# Nanobody replacements against AlaX-S

The target is the alanyl-tRNA editing protein AlaX-S from Pyrococcus horikoshii.

Target sequence: MYSIEVRTHSALHVVKGAVVKVLGSEAKWTYSTYVKGNKGVLIVKFDRKPSDEEIREIERLANEKVKENAPIKIYELPREEAEKMFGEDMYDLFPVPEDVRILKVVVIEDWNVNACNKEHTKTTGEIGPIKIRKVRFRKSKGLLEIHFELLELENPS

Starting nanobody, numbered sequentially: EVQLLESGGGEVQPGGSLRLSCAASGFTVSGKYLHWYRQAPGKQREWVSTISLTGSTNYAESVKGRFTISRDNAKNTLYLQMSSLRAEDTAVYYCARITTPDPEKGVWGQGTLVTVKP

The predicted pose of the binder on its target:
Amino acid sequence: MYSIEVRTHSALHVVKGAVVKVLGSEAKWTYSTYVKGNKGVLIVKFDRKPSDEEIREIERLANEKVKENAPIKIYELPREEAEKMFGEDMYDLFPVPEDVRILKVVVIEDWNVNACNKEHTKTTGEIGPIKIRKVRFRKSKGLLEIHFELLELENPS
Amino acid sequence: EVQLLESGGGEVQPGGSLRLSCAASGFTVSGKYLHWYRQAPGKQREWVSTISLTGSTNYAESVKGRFTISRDNAKNTLYLQMSSLRAEDTAVYYCARITTPDPEKGVWGQGTLVTVKP
């Protein structure tokens, strides 16, 4: 069993993959993330607020990836090899310090790749259902905030 | 099943150009990490280029500025546009779908020969 925060951290990768699928490669640069309990915030560079239809599609695709129960793989790789294999997609907007020569790279095949040191679930299904609660666009900074939370697993009673 | 098939190799003079194609079947090229490698006679296979999940590209220093990787989602095909070819570019060129750190576990094409004659 994974803690709620491990599940929420893992959900960031699933939501990010959905964001890029729906909004395109212009949304690939993560500015920052935040996790507290079952609530997560993904902040990416972007140049507009998504439409309601786009937001619904992001949520739908994220939950379809959860239902797929896809593997979440973690590789420890020399930085040069990770860069050959994944290019810049594994990085956020702000660089990993140059003296870090071994990266932990979290991979959801055909969905999301990120250098990340946090613990993750072994599969996307272990995350559980995701609900986007608020989307905020900071026009002056060109930042898009996706606020989501994990819903309860279908097992309480 | 997943398959990759290279074509477009041939003989070319130094300074010439070729475009290699890699037709994919059993999966779509859109949104995938795809690679070109090459192997010169008597040498180990070496990485040439990668196109990322989001379309970003990366190249070995020896080919940077001369080679361009791209894909055409409608034709389900990966390309390598080669220009300013040199004798040291002579090799069998392979496209690959590599999803783990072990390239031997990837899916590889059979290769297409490029010969740059003096």

All structures and binding effects described here are computed predictions, not laboratory measurements.

## Round 1: G31N/L53F

Q: What happens to predicted binding if the nanobody takes G31N/L53F?

A: It falls sharply. In CDR1, N31 only grazes target K21 and D110. In CDR2, F53 lies against target D110, W111 and N112 but lacks leucine's backbone hydrogen bond to target D89. Binder H35 and T50 also lose their hold on target M85 and K84, suggesting a shifted fit. The starting design remains the template, the best design so far.

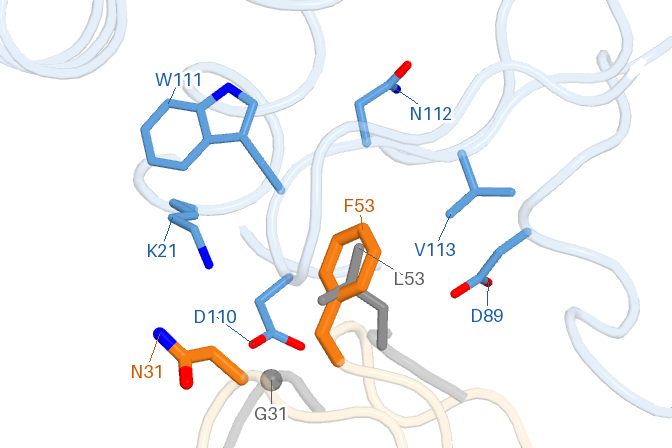
G31N/L53F near target K21, D89, D110 and W111, with old side chains gray, new ones orange and target residues blue. These views use one predicted model apiece and draw its polar contacts as dashes; the text counts only contacts that most of the models share.

## Round 2: R97L

Q: Is R97L predicted to outperform the template at binding?

A: Yes, it outperforms. The CDR3 arginine forms salt bridges with target E109 and D110, whereas leucine makes no lasting contact. However, binder K32 now pairs with target D110, and binder T54 hydrogen-bonds to target K28, which may more than compensate. R97L joins the template.

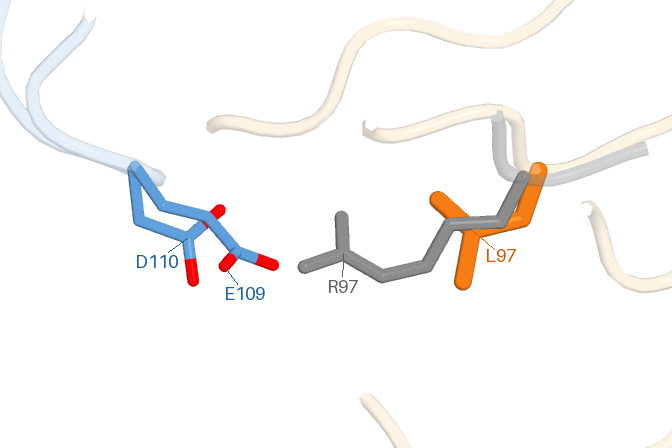
R97L beside target E109 and D110.

## Round 3: I98R/P101F

Q: How does I98R/P101F alter recognition of the target?

A: Predicted recognition worsens. In CDR3, R98 rests on target M85, which isoleucine only brushes. F101 keeps proline's contacts with target Y75 and L77 and adds M85 and F86. The extra contacts do not explain the decline, though placing a charge near this hydrophobic patch or losing proline's rigidity might.

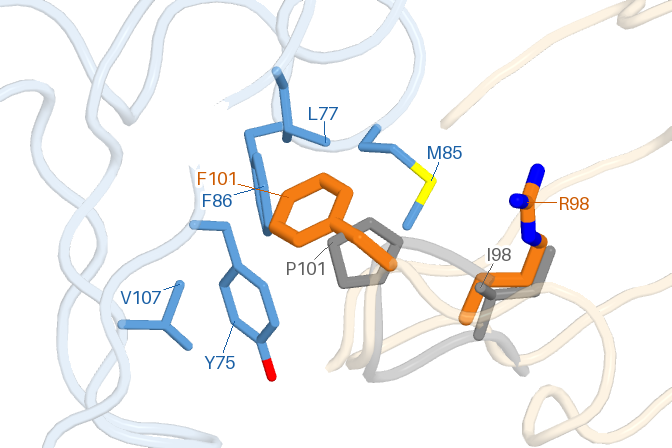
I98R/P101F with target Y75, L77, M85 and F86.

## Round 4: T50I/P101V

Q: Is T50I/P101V predicted to be the better binder?

A: No, it is predicted to be far worse. I50 in CDR2 trades threonine's hydrogen bond to the target K84 backbone for packing against target M85 and F86, while V101 adds target F86 to proline's contacts. Binder S56 and N58 lose hydrogen bonds to target E88 and E83. The added packing seems a poor substitute for these polar links.

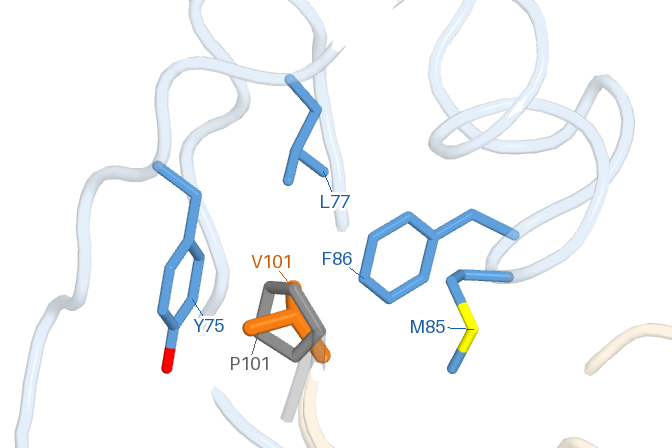
P101V among target Y75, L77, M85 and F86.

## Round 5: T99L

Q: Would swapping the template for T99L improve predicted binding?

A: No, it is a setback. Both side chains sit against target E109, and neighbouring binder T100 gains contact with target Y75. Threonine's small, polar side chain may suit an acidic neighbour better than leucine does.

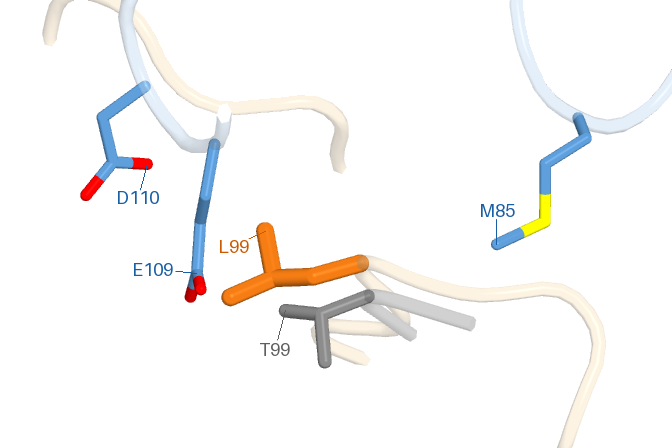
T99L near target M85, E109 and D110.

## Round 6: L53K/S56Y

Q: If L53K/S56Y is introduced, what happens to binding?

A: Predicted binding drops steeply. In the template's CDR2, L53 contacts target D89, D110 and W111, while S56 hydrogen-bonds to target K28 and E88. The variant cannot be placed reliably on the target, so its contacts are unknown and neither replacement can be singled out.

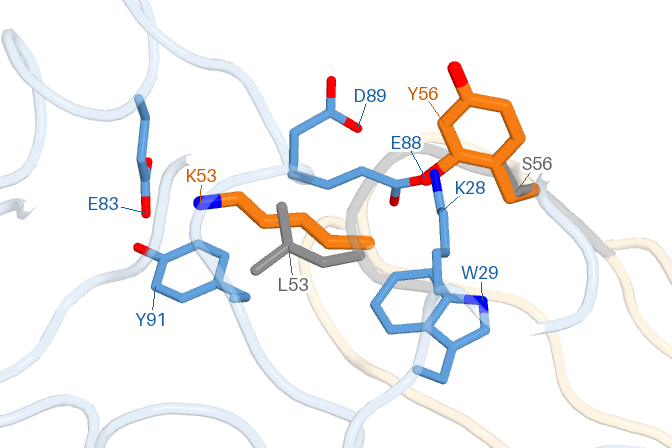
L53K/S56Y near target K28, E88 and D89, with the old binder overlaid on the new pose.

## Round 7: Y33W/L53N

Q: Does Y33W/L53N outperform the template in predicted binding?

A: No, it underperforms badly. Y33 in CDR1 nestles against target F86, D89 and V113, and both it and the binder L53 backbone hydrogen-bond to that aspartate. No dependable binding arrangement emerges for the variant. Tryptophan's bulk and missing hydroxyl could be responsible, as could the loss of leucine's packing.

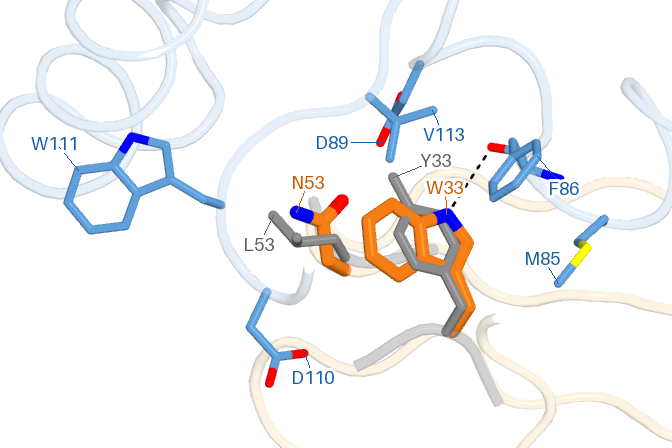
Y33W/L53N with target F86, D89, D110 and V113.

## Round 8: S56G/K105S

Q: What does S56G/K105S do to target recognition?

A: Predicted recognition improves. Glycine gives up serine's hydrogen bonds to target K28 and E88, and CDR3 position 105 has no stable contact before or after. The gains appear elsewhere: binder T99 hydrogen-bonds to target E109, binder T100 leans on the same glutamate, and binder P101 reaches target F86. CDR3 may be better seated, though either replacement could be the cause. Both are carried forward.

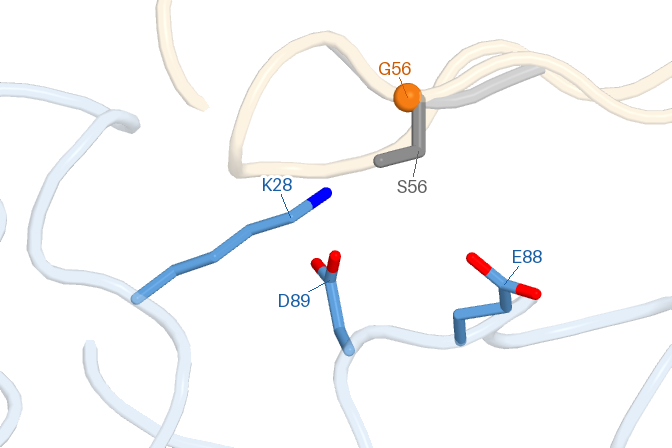
S56G beside target K28, E88 and D89.

## Round 9: G31M/S52N

Q: Is G31M/S52N expected to bind better than the template?

A: No, it is predicted to be much worse. M31 reaches target K21 and W111, and N52 keeps serine's hydrogen bond to target D89 while adding packing. Yet binder H35, W47 and T50 lose their contacts with target K84 and M85. The larger side chains may tilt the nanobody off that helix.

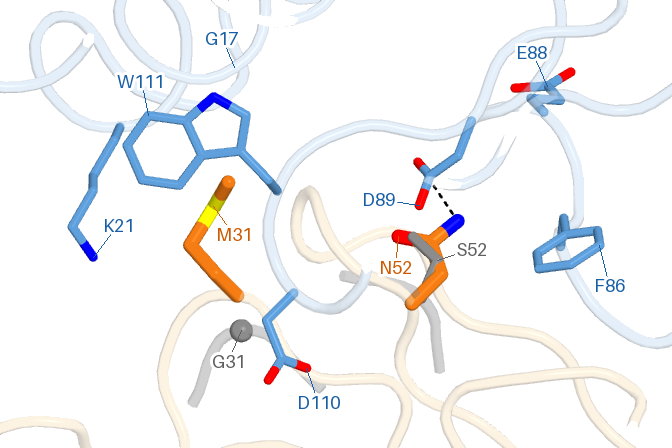
G31M/S52N near target K21, D89 and W111.

## Round 10: I98F/T99I

Q: Would moving to I98F/T99I improve the design?

A: No, it is a large predicted setback. F98 touches target M85, as isoleucine now does, but I99 loses threonine's hydrogen bond and packing with target E109. Binder T100, P101 and D102 also let go of target E109, F86 and K73, respectively, suggesting a disturbance along CDR3.

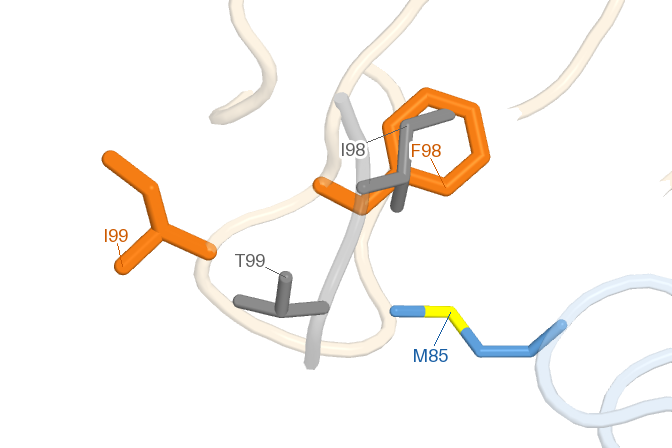
I98F/T99I near target M85, with the old binder overlaid on the new pose.

## Round 11: T99L

Q: What happens to binding when T99L enters the current template?

A: Predicted binding decreases greatly. Unlike in round 5, the template's threonine has a hydrogen bond to target E109 to lose, which may explain the heavier cost. Leucine merely skims that glutamate, and binder L53, T100 and P101 lose packing against target W111, E109 and F86, respectively.

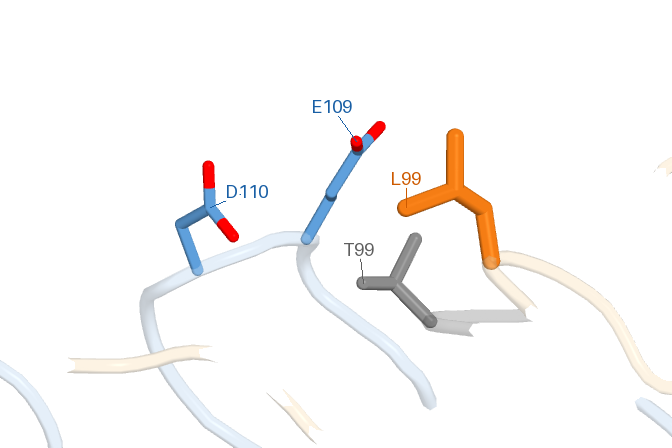
T99L beside target E109 and D110.

## Round 12: Y33V/T54Q

Q: Is Y33V/T54Q expected to outperform the template?

A: No, it falls far short. Binder Y33 and T54 both hydrogen-bond to target D89, with T54 using its side chain and backbone. The variant's position is too uncertain to assign contacts. Valine lacks tyrosine's ring and hydroxyl, and glutamine is longer than threonine, so either could upset this network.

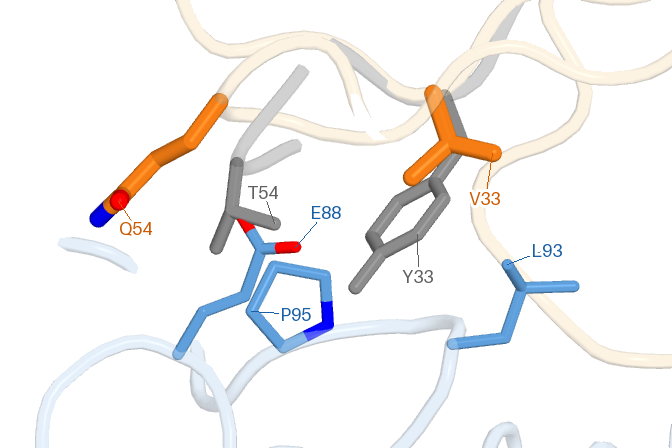
Y33V/T54Q near target E88, L93 and P95, with the old binder overlaid on the new pose.

## Round 13: T99H

Q: How does T99H change the way the binder recognises AlaX-S?

A: Predicted recognition becomes far worse. Histidine preserves both the hydrogen bond and the packing with target E109, but binder T100, P101 and D102 lose their respective contacts with target E109, F86 and K73. A hydrogen bond alone appears insufficient, and threonine's compact shape probably matters too.

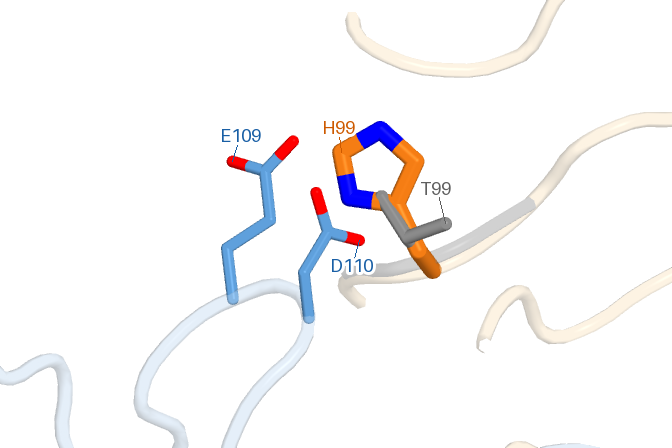
T99H with target E109 and D110.

## Round 14: K32N

Q: Is K32N predicted to make a better binder?

A: No, it is predicted to make a far worse one. The CDR1 lysine lies against target D110 and forms a salt bridge with it. With the shorter, neutral asparagine, the nanobody has no trustworthy placement. Since nothing else is replaced, this charge pair looks like an important anchor.

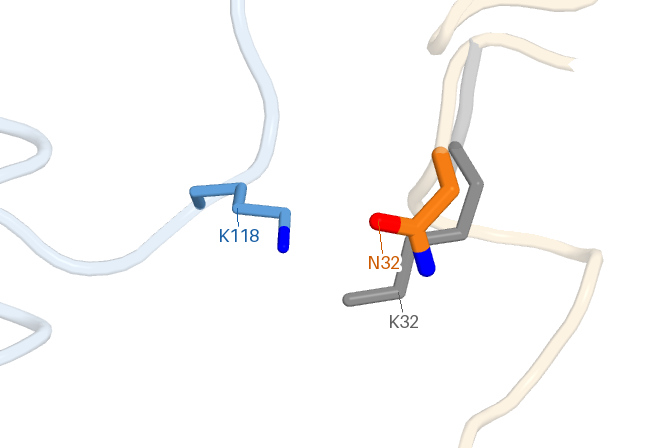
K32N near target K118, with the old binder overlaid on the new pose.

## Round 15: S52R/L53K

Q: Would exchanging the template for S52R/L53K be an improvement?

A: No, it is a major predicted setback. Binder S52 and the L53 backbone hydrogen-bond to target D89 in the template, while the variant's binding geometry is unresolved. Positive charges might seem suited to this acidic surface, but long side chains probably fit poorly around the aspartate.

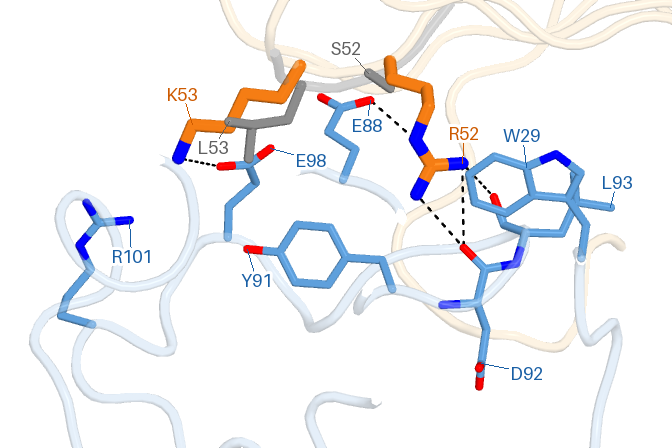
S52R/L53K near target E88, Y91 and D92, with the old binder overlaid on the new pose.

## Round 16: G31N/G56S

Q: What happens to binding with G31N/G56S?

A: Predicted binding increases. N31 lightly touches target K21 as well as D110, which glycine already grazes, and the restored S56 regains packing against target E88. These modest changes do not reveal which replacement helps, although they make L53F the likelier problem in round 1. Both G31N and G56S enter the template.

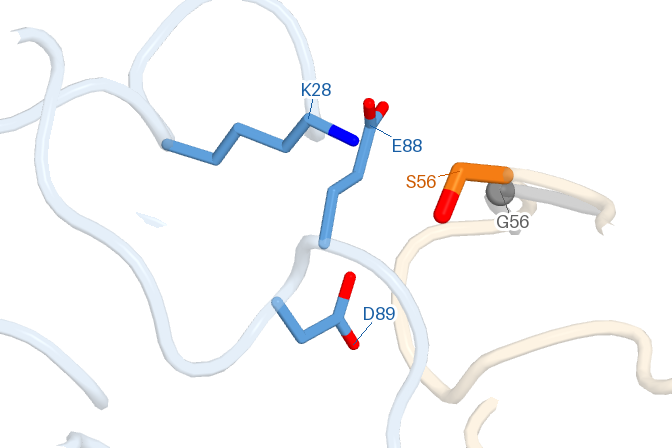
G56S beside target K28, E88 and D89.

## Round 17: S52T/S105N

Q: Does S52T/S105N outperform the template in predicted binding?

A: Yes, slightly. T52 retains the hydrogen bond to target D89 and adds packing there, plausibly through its extra methyl group. Binder position 105 still makes no lasting contact, but an indirect contribution cannot be excluded. Both replacements are kept.

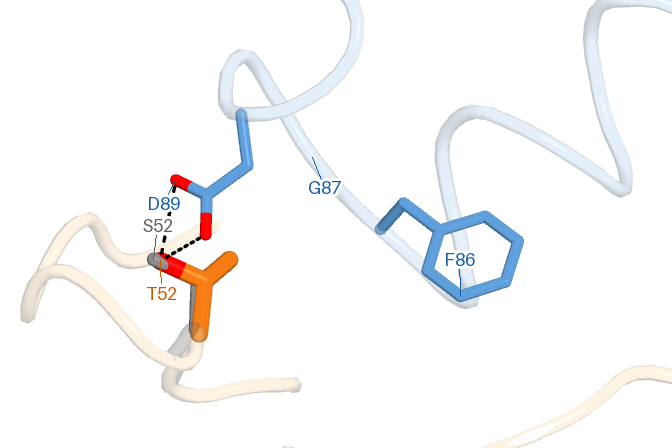
S52T with target F86, G87 and D89.

## Round 18: S56G/T99I

Q: How does S56G/T99I affect recognition?

A: Predicted recognition worsens greatly. G56 forfeits serine's hydrogen bonds to target K28 and E88, and I99 touches target E109 without hydrogen-bonding to it. Binder P101 slips off target M85 and F86. A new hydrogen bond from binder N31 to target K21 apparently cannot compensate.

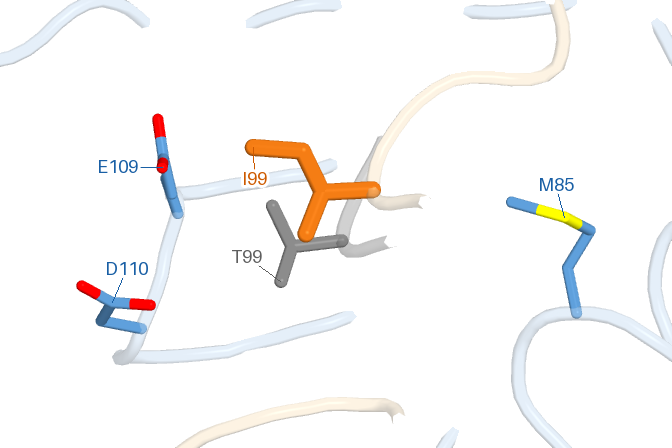
T99I near target M85, E109 and D110.

## Round 19: T99I

Q: Is T99I alone predicted to be the better binder?

A: No, it is predicted to be worse. Isoleucine is branched like threonine and still meets target E109, but has no hydroxyl to bond with it. Binder T100 and P101 lose packing against target E109 and F86, and binder L53 loses its backbone bond to target D89. The milder decline than in round 18 suggests that S56 is useful in this template.

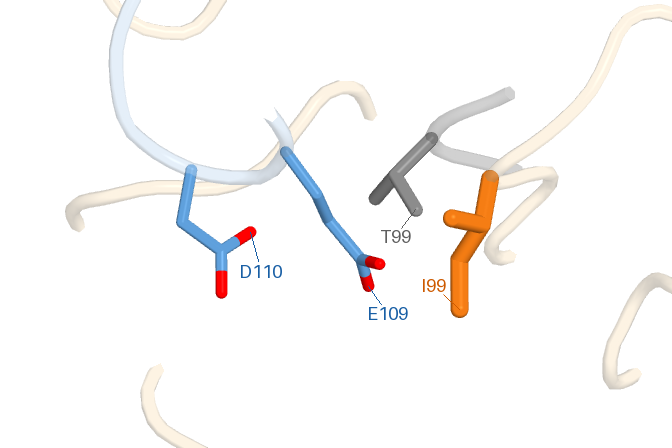
T99I beside target E109 and D110.

## What the predictions favor

The best design comes from round 17. It carries G31N/S52T/R97L/K105N relative to the start and is predicted to bind far better, with a confidently modelled interface.

Final sequence: EVQLLESGGGEVQPGGSLRLSCAASGFTVSNKYLHWYRQAPGKQREWVSTITLTGSTNYAESVKGRFTISRDNAKNTLYLQMSSLRAEDTAVYYCALITTPDPENGVWGQGTLVTVKP

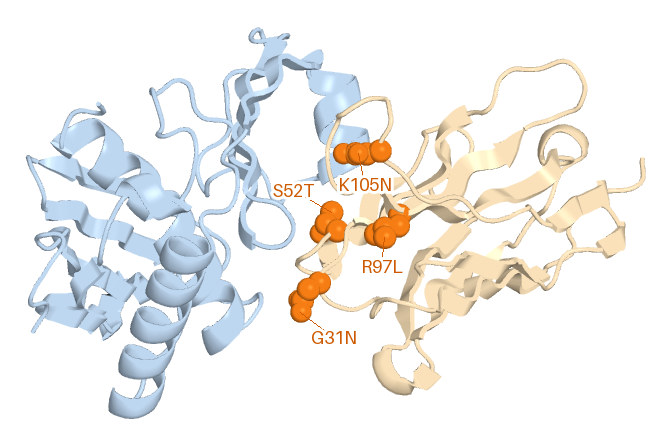
The final complex, with the target pale blue, the binder pale orange and side chains that differ from the start as orange spheres.

The predictions favor a hydrogen-bond network around target D89, supplied by binder Y33, a small hydroxyl side chain at 52, the L53 backbone and T54. Target D110 is best served by lysine at binder position 32, while leucine is preferred to arginine at 97.

Binder H35, W47, T50 and N58 hold the target helix spanning E83 to M85, and binder S56 links target K28 and E88. In CDR3, threonine at 99 suits target E109 better than leucine, isoleucine or histidine. Binder P101 covers the hydrophobic patch of target Y75, L77, M85 and F86, and binder D102 pairs with target K73.

The predictions argue against replacing binder K32 or T99. They also disfavor changing Y33, L53 or P101 and putting bulky or positive side chains in CDR2, though that evidence comes only from paired replacements. Above all, they favor compact side chains that preserve the surrounding contacts over larger ones that add packing.